# Substitutions in a nanobody against a DUF4398 domain-containing protein

Target, a DUF4398 domain-containing protein (possibly one domain of it) from unclassified Deltaproteobacteria: MSVEGHRPFHVYWGGALLVVLLLSCTTQRETARGPAGPSTPEEQVAAVKEAVEKAIVAETWPRAEAGLDALRLIEPDVDAHQTRLRWVKRRRAVAEVFQEVEGLLESGAWLAARTRLETLKDRELDPEDEVERERLLLRVEEVKAPEW

Starting nanobody: QVQLVESGGGSVQAGGSLRLSCAASGNSFRVYSMGWFRQGPGKEREGVASINTIDGTTYYTDSVKGRFTISQDNAKNTIYLQMNSLKPEDTAMYFCAGGRGILWGPYRPEDADYWGRGTQVTVSS

The predicted pose of the binder on its target:
Amino acid sequence: MSVEGHRPFHVYWGGALLVVLLLSCTTQRETARGPAGPSTPEEQVAAVKEAVEKAIVAETWPRAEAGLDALRLIEPDVDAHQTRLRWVKRRRAVAEVFQEVEGLLESGAWLAARTRLETLKDRELDPEDEVERERLLLRVEEVKAPEW
Amino acid sequence: QVQLVESGGGSVQAGGSLRLSCAASGNSFRVYSMGWFRQGPGKEREGVASINTIDGTTYYTDSVKGRFTISQDNAKNTIYLQMNSLKPEDTAMYFCAGGRGILWGPYRPEDADYWGRGTQVTVSS
């Protein structure tokens, strides 16, 4: 069960004033570009790493992949970037299959969904993806045999 | 929800060794970084050692390099801290931490999403 990292809005205290600045991002976004953005190569690398980190947490795999591709170019001697890129590419490919299967199941196309899931049969899946594959296989059976 | 449980703390004479363990349970398969922090008397919590669970990359604070080793088990749900050549300055409450992101450098408190309760390590001179 993943925990969404966004903080729910705090309970208001009687309406006061959009002090919702306490939790409002809008006023700080305009001034929080920081000290003029990344101006050195080291700061540029740090910004890309931060973007990759956020993408992994949010499971936006294409964005994580793009950032790791950039890091390989900027820091070509860091072997970890290639290992992490291979990992992200696996997660992305599997996530794309799951998204397609979800759509097929929503349209009632259980055989196509099962066939698509079978393309993962010989892959080594990360544990989170194995759990999702099992969940979708159960949904195939539910759609195939609607209840009476 | 991830739960972290530390063990292995205790008292030891200077020069001795201890091995801490931290087991992650619950939905821990999204814990891509783990590590150890410590907080000594009157001090702020500081990172000690951390590991990226995806590729095994480790980081250490300078004061423990060469003396402490972080490692993980094959299932990647338990980490260990082998502490050798212990000094009185190593006396602290040691906390296991885990995060949903990967590591680019030494673990910072803001990188951690989950914390254990801590285990006490006391090194007497």
């Amino acid at each position: 069960m993943s925990v969404e990292g966004h903080r729910p809005f705090h309970v208001y205290w009687g309406g006061a004033l959009l002090v919702v600045l306490l939790l409002s991002c809008t006023t700080q976004r305009e001034t929080a570009r920081g000290p003029a953005g990344p101006s050195t190569p080291e700061e540029q690398v740090a910004a890309v790493k931060e973007a990759v980190e956020k993408a992994i947490v949010a499971e936006t795999w294409p964005r994580a992949e793009a950032g790791l591709d950039a890091l390989r170019l900027i820091e070509p001697d860091v072997d970890a970037h290639q290992t992490r890129l291979r990992w992200v590419k696996r997660r992305r490919a599997v996530a794309e299959v799951f998204q397609e299967v979800e759509g097929l199941l929503e349209s009632g196309a259980w055989l196509a969904a099962r066939t698509r899931l079978e393309t993962l049969k010989d892959r080594e899946l990360d544990p989170e993806d194995e759990v999702e594959r099992e969940r979708l296989l159960l949904r195939v059976e539910e759609v195939k045999a609607p209840e009476w | 929800q991830v739960q972290l449980v530390e063990s292995g703390g205790g008292s030891v004479q200077a020069g001795g060794s201890l091995r801490l363990s931290c087991a992650a349970s619950g939905n821990s398969f999204r814990v891509y970084s783990m590590g150890w922090f410590r907080q000594g008397p009157g001090k702020e919590r500081e990172g000690v050692a951390s590991i990226n669970t995806i590729d095994g990359t480790t980081y250490y604070t300078d004061s423990v390099k060469g003396r402490f080793t972080i490692s993980q088990d094959n299932a990647k749900n338990t980490i260990y801290l082998q502490m050798n050549s212990l000094k009185p300055e190593d006396t602290a409450m040691y906390f296991c931490a885990g995060g949903r992101g990967i590591l680019w450098g030494p673990y910072r408190p803001e990188d951690a999403d989950y914390w254990g309760r801590g285990t006490q390590v006391t090194v007497s001179s």

The site was mostly helical. It combined nonpolar target residues (V52, I56, L71, W87) with acidic ones (E53, E59, E128) and the basic R84 and R91. The nanobody's CDR1 initially lay near target E128 and W87, CDR2 near R84 and W87, and CDR3 along the helix carrying V52 to V57.

All structures and changes in binding came from computation, not experiment. Numbering is sequential along each chain, rather than by an antibody scheme. Substitutions were always in the binder, and each trial was built on and compared with the running best.

## Trial 1: R100E and L103F

In CDR3, R100 rested against target V57, and the L103 backbone hydrogen-bonded to target R84. The predicted effect was strongly negative. The nanobody took a different pose, with neither new residue in steady contact. A glutamate near an acidic surface may have been repelled, though the substitutions were not separated.

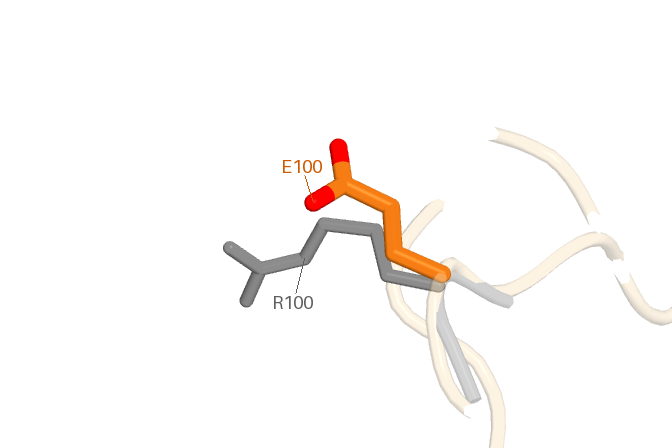
R100E with the old binder laid onto the variant's pose and no target residue near enough to draw; close-ups show old side chains gray, new ones orange and target residues blue. Here and below, any dashes link polar atoms that lie close in one sampled model; the discussion ignores those that don't recur across predictions.

## Trial 2: D55K and I102T

CDR2's D55 touched target T83 and formed a salt bridge with R84. CDR3's I102 lay against target I56 and R84, its backbone bonded to E53. The variant scored far below the running best, and could not be placed with confidence. Lysine facing R84 would turn attraction into repulsion, a plausible cause, although position 102 might also have contributed.

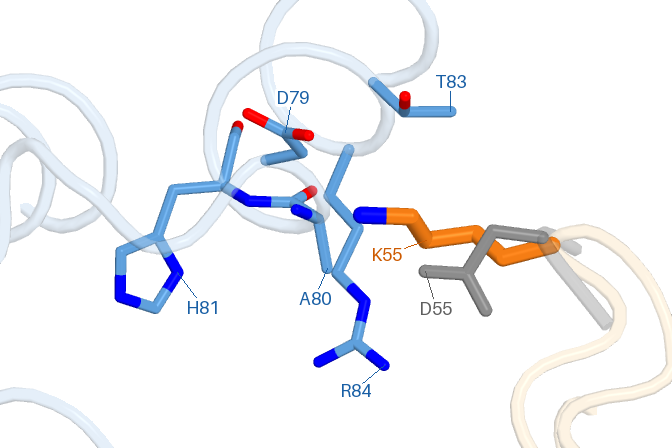
D55K laid onto the earlier pose, beside target A80, T83 and R84.

## Trial 3: Y32E and Y114K

Y32 in CDR1 packed against target I56 and W87 and hydrogen-bonded to R91, while Y114 in CDR3 had no lasting contact. Together the substitutions had a large negative predicted effect. The pose shifted, E32 kept only W87, and binder F29 left target E128. K114 stayed off the interface. Glutamate was probably a poor replacement for a ring on this nonpolar patch.

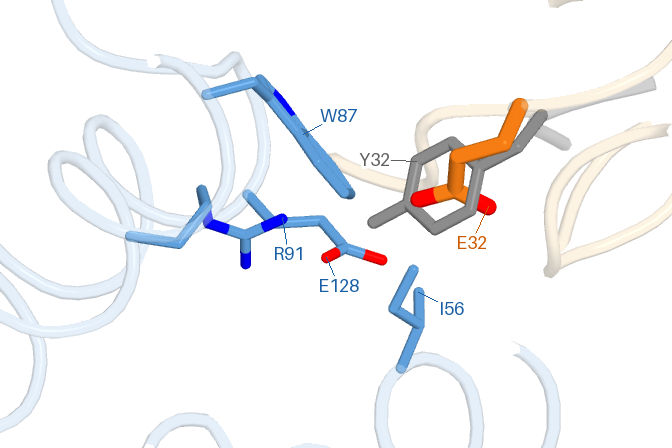
Y32E with target I56, W87, R91 and E128.

## Trial 4: F29W

F29 in CDR1 leaned on target E128. The tryptophan variant scored about level with the running best and was not kept. The larger ring also reached target P127 and V131, but that extra coverage brought no evident benefit.

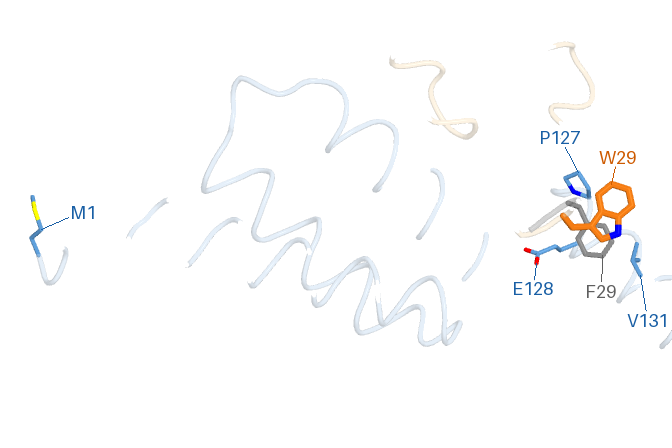
F29W with target P127, E128 and V131.

## Trial 5: I54N

I54 in CDR2 sat against target W87. The predicted effect was negative. N54 still touched W87 and added a backbone hydrogen bond to it, while a shifted pose brought binder T57 to target A80 and R84. These gains apparently did not make up for losing a nonpolar side chain beside the indole ring.

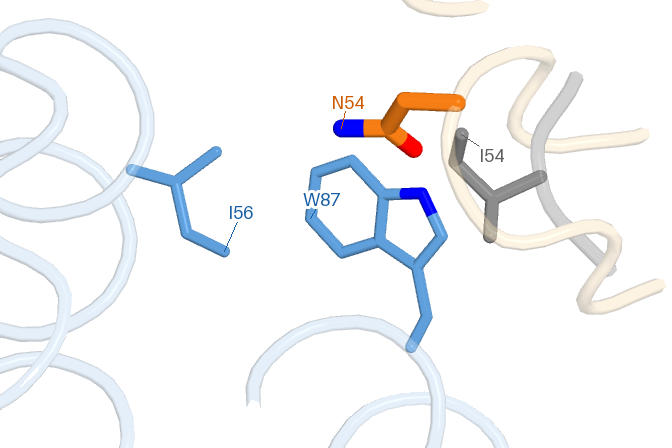
I54N with target I56 and W87.

## Trial 6: F29I and R30G

In CDR1, F29 touched target E128, and R30 formed salt bridges with target E59 and E128. The predicted effect was neutral, so the running best stood. In a shifted pose, I29 still met E128 and G30 bonded to it through the backbone. The salt bridges seemed dispensable here, perhaps because exposed charges are already well satisfied by water.

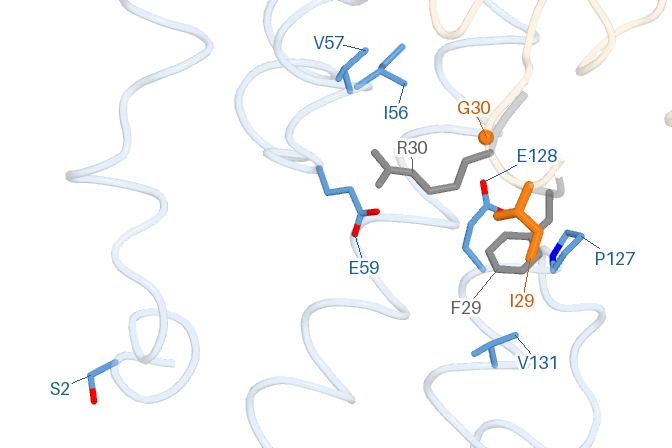
F29I and R30G with target E59, P127, E128 and V131.

## Trial 7: G101R and L103F

CDR3's G101 only grazed target E53 and V57, and L103 offered a backbone hydrogen bond to target R84. This pair scored above the starting design and became the running best.

R101 packed against E53 and formed a salt bridge with it, while F103 kept the backbone bond. The pose shifted, adding a bond between the backbones of binder S28 and target E128 and bringing binder I54 and W104 against R84. Charge pairing may have helped, but neither substitution was tested alone. Since L103F also appeared in trial 1, R100E became the likelier cause of that loss.

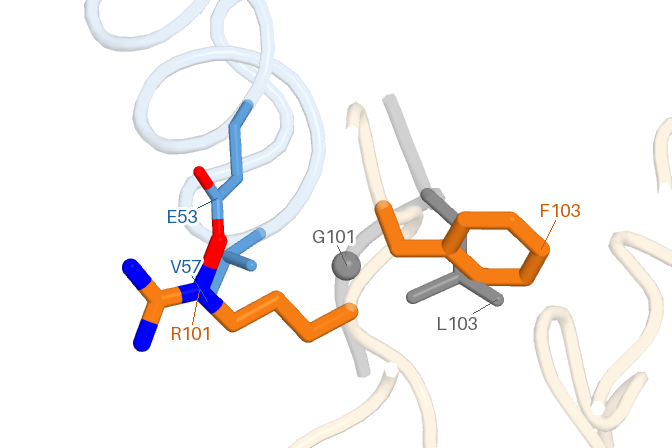
G101R and L103F with target E53 and V57.

## Trial 8: I102S and W104F

In CDR3, I102 now touched target I56 and R84, and W104 lay among target K49, V52, E53, L71, H81 and R84. The predicted effect was positive, and both substitutions were carried forward.

F104 occupied much the same pocket, giving up E53 and reaching L68. S102 bonded to E53 through its backbone. Neighbouring F103 moved its backbone bond from R84 to E53 and packed against E53 and I56. The smaller side chains may have let the loop settle more snugly, though this trial could not divide the credit.

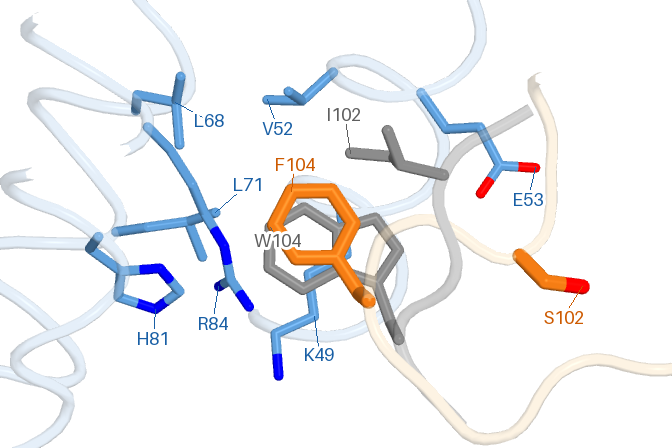
I102S and W104F with target K49, V52, E53, L68, L71, H81 and R84.

## Trial 9: Y107L

Y107 in CDR3 made no persistent contact with the target. Leucine scored above the running best and was kept. It made no persistent contact either, so the contacts did not explain the gain.

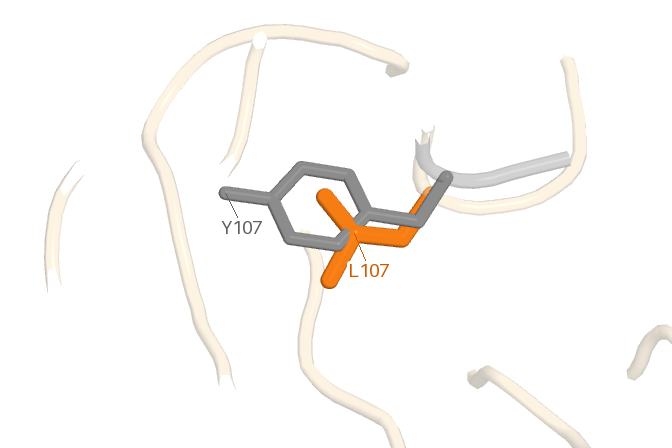
Y107L, with no target residue near enough to draw.

## Trial 10: R30Y and D55I

By now, CDR1's R30 formed a salt bridge with target D126, touched P127 and bonded to E128 through its backbone. CDR2's D55 lay against target A80 and T83 and paired with R84. The variant scored far below the running best.

The nanobody adopted another pose, with Y30 at target E65 and D69, and I55 at Q44, A47 and V48. Losing both charged anchors probably unseated it. The earlier tolerance of R30G pointed toward D55I, though tyrosine's bulk could also have mattered.

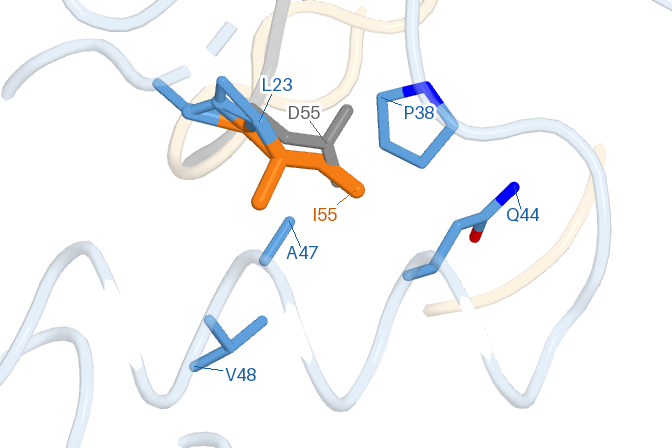
D55I with the old binder laid onto the variant's pose, near target Q44, A47 and V48.

## Trial 11: R100V and F103Y

In CDR3, R100 had come to form a salt bridge with target E128. F103 packed on target E53, I56, R84 and W87, with a backbone bond to E53. The predicted effect was strongly negative.

V100 had no stable contact, Y103 retained only packing on E53, and binder F104 lost target L68. Either the missing positive charge or a hydroxyl crowded into the space by I56 and W87 could have been responsible.

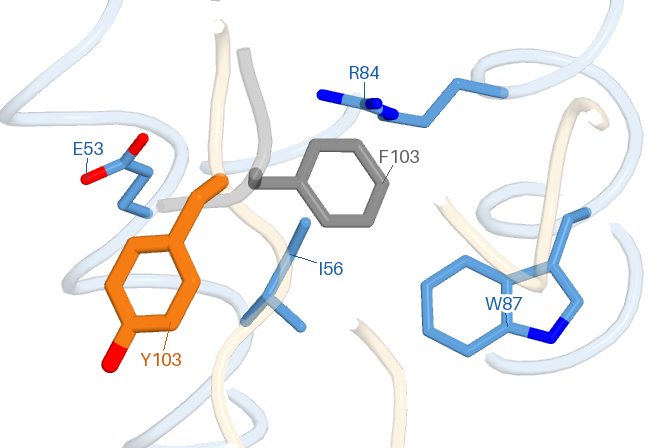
F103Y with target E53, I56, R84 and W87.

## Trial 12: S28L

S28 in CDR1 was hydrogen-bonded to target E128, backbone to backbone. Leucine left the predicted binding essentially unchanged and was not adopted. It merely brushed target P127, E128 and V131, suggesting that the original bond contributed little.

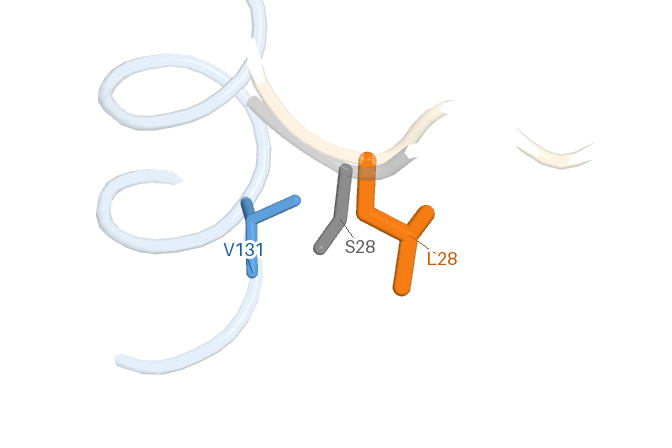
S28L with the old binder laid onto the variant's pose, near target V131.

## Trial 13: Y32R and D55Q

CDR1's Y32 covered target I56 and W87 and now hydrogen-bonded to E128, while CDR2's D55 held its salt bridge with target R84. The pair scored far below the running best, and no reliable pose emerged. Glutamine lacks the charge to pair with R84, and arginine probably suited the nonpolar patch poorly. Either might have sufficed.

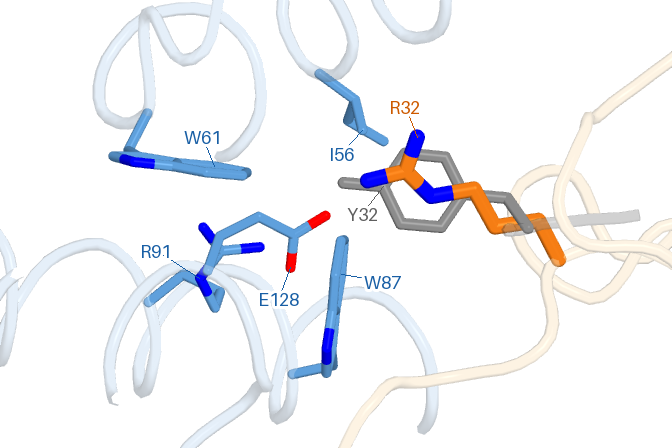
Y32R with target I56, W61, W87, R91 and E128.

## Trial 14: Y32F and F104W

Y32 joined ring packing on target I56 and W87 with its bond to E128. CDR3's F104 filled the pocket formed by target K49, V52, L68, L71, H81 and R84. The predicted effect was negative, and by a wide margin.

F32 preserved the packing but had no hydroxyl for E128. W104 gained a hydrogen bond to the K49 backbone but missed L68, and binder F103 lost W87 and its bond to E53. The bulkier ring may have displaced the loop just as CDR1 lost a polar tie.

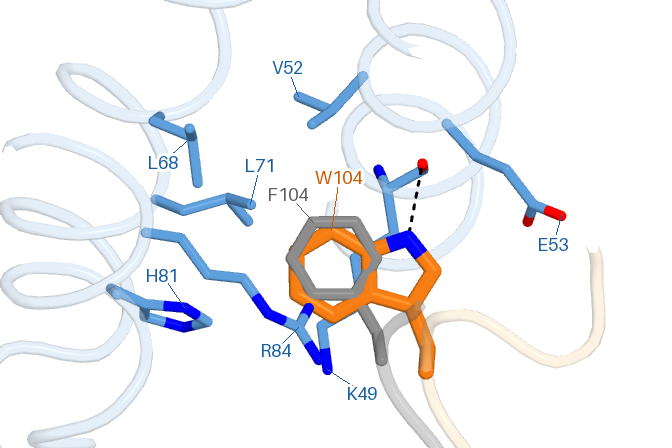
F104W with target K49, V52, L68, L71, H81 and R84.

## Trial 15: F104W

Here only F104, in the pocket lined by target V52, L68 and L71, was replaced. The variant scored below the running best.

W104 again bonded to the K49 backbone and missed L68. Binder F103 lost target W87, and Y32 lost its bond to E128. This isolated a preference for phenylalanine in this loop, probably through better fit. The larger drop in trial 14 implied an additional cost for Y32F.

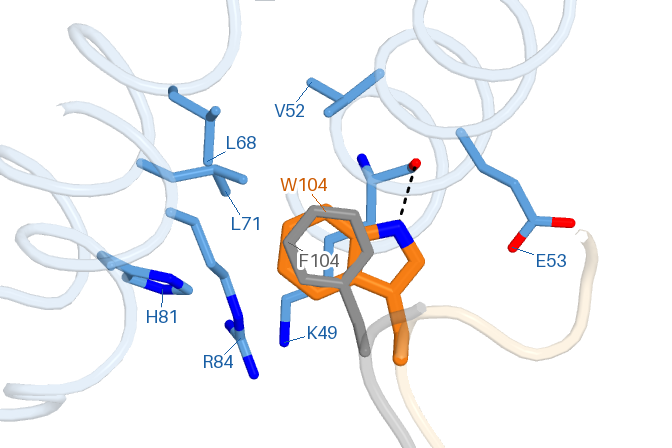
The single substitution F104W with target K49, V52, L68 and L71.

## Trial 16: R101G and F104W

R101 now rested on target E53 without its earlier salt bridge, and F104 occupied the pocket reaching target L68. Restoring both starting residues had a negative predicted effect.

G101 scarcely met E53, which instead paired with binder R108. W104 repeated its contacts, the same neighbouring ones were lost, and S28 also lost its bond to E128. F104W alone had given a similar result, so R101's own contribution remained unresolved.

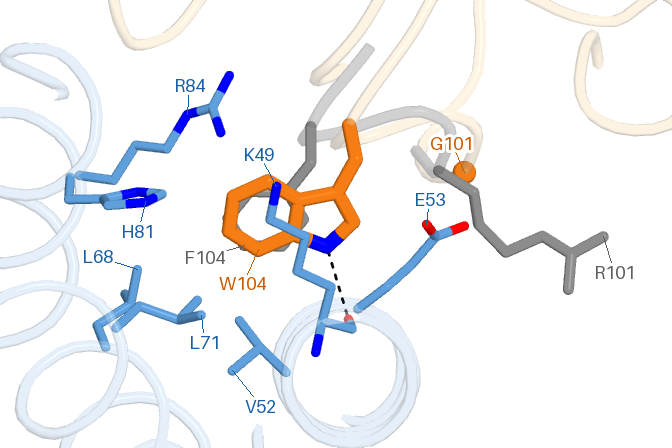
R101G and F104W with target V52, E53, L68 and L71.

## The overall best design

The design from trial 9 was the overall best: QVQLVESGGGSVQAGGSLRLSCAASGNSFRVYSMGWFRQGPGKEREGVASINTIDGTTYYTDSVKGRFTISQDNAKNTIYLQMNSLKPEDTAMYFCAGGRRSFFGPLRPEDADYWGRGTQVTVSS

It carried G101R, I102S, L103F, W104F and Y107L, all in CDR3. It scored far above the starting design, with a confidently predicted interface.

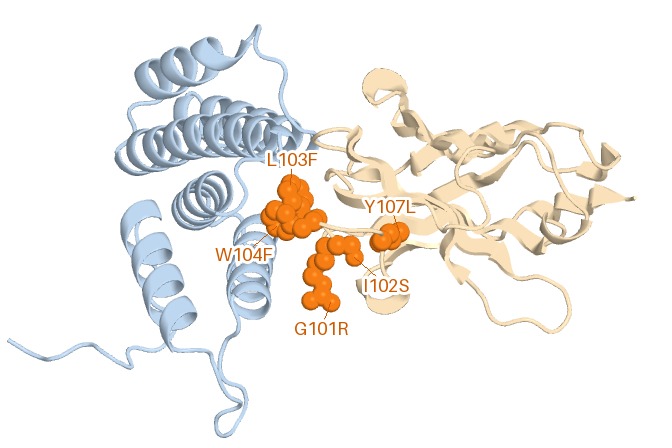
The whole final complex, with the target pale blue, the binder pale orange and side chains differing from the start as orange spheres.

## What this target wants

The predictions favored phenylalanine over tryptophan at binder position 104, in the pocket of target V52, L68 and L71. Around target I56 and W87, they favored F103, a nonpolar I54, and Y32 with both its ring and its hydroxyl.

They also favored complementary charges, with binder D55 facing target R84 and R100 facing E128. Every variant that replaced D55, R100 or Y32 scored far lower, although each carried a second substitution. R101 and S102 near target E53 belonged to favorable pairs, while L107 helped for reasons the contacts did not reveal.

The changes to avoid, by these predictions, were removing or reversing the charges at 55 and 100, putting a charge at 32 or asparagine at 54, and enlarging 104. Positions 28 and 29 tolerated other side chains, and 30 tolerated glycine in an early design, but none offered a gain. Extra contacts alone did not ensure better predicted binding.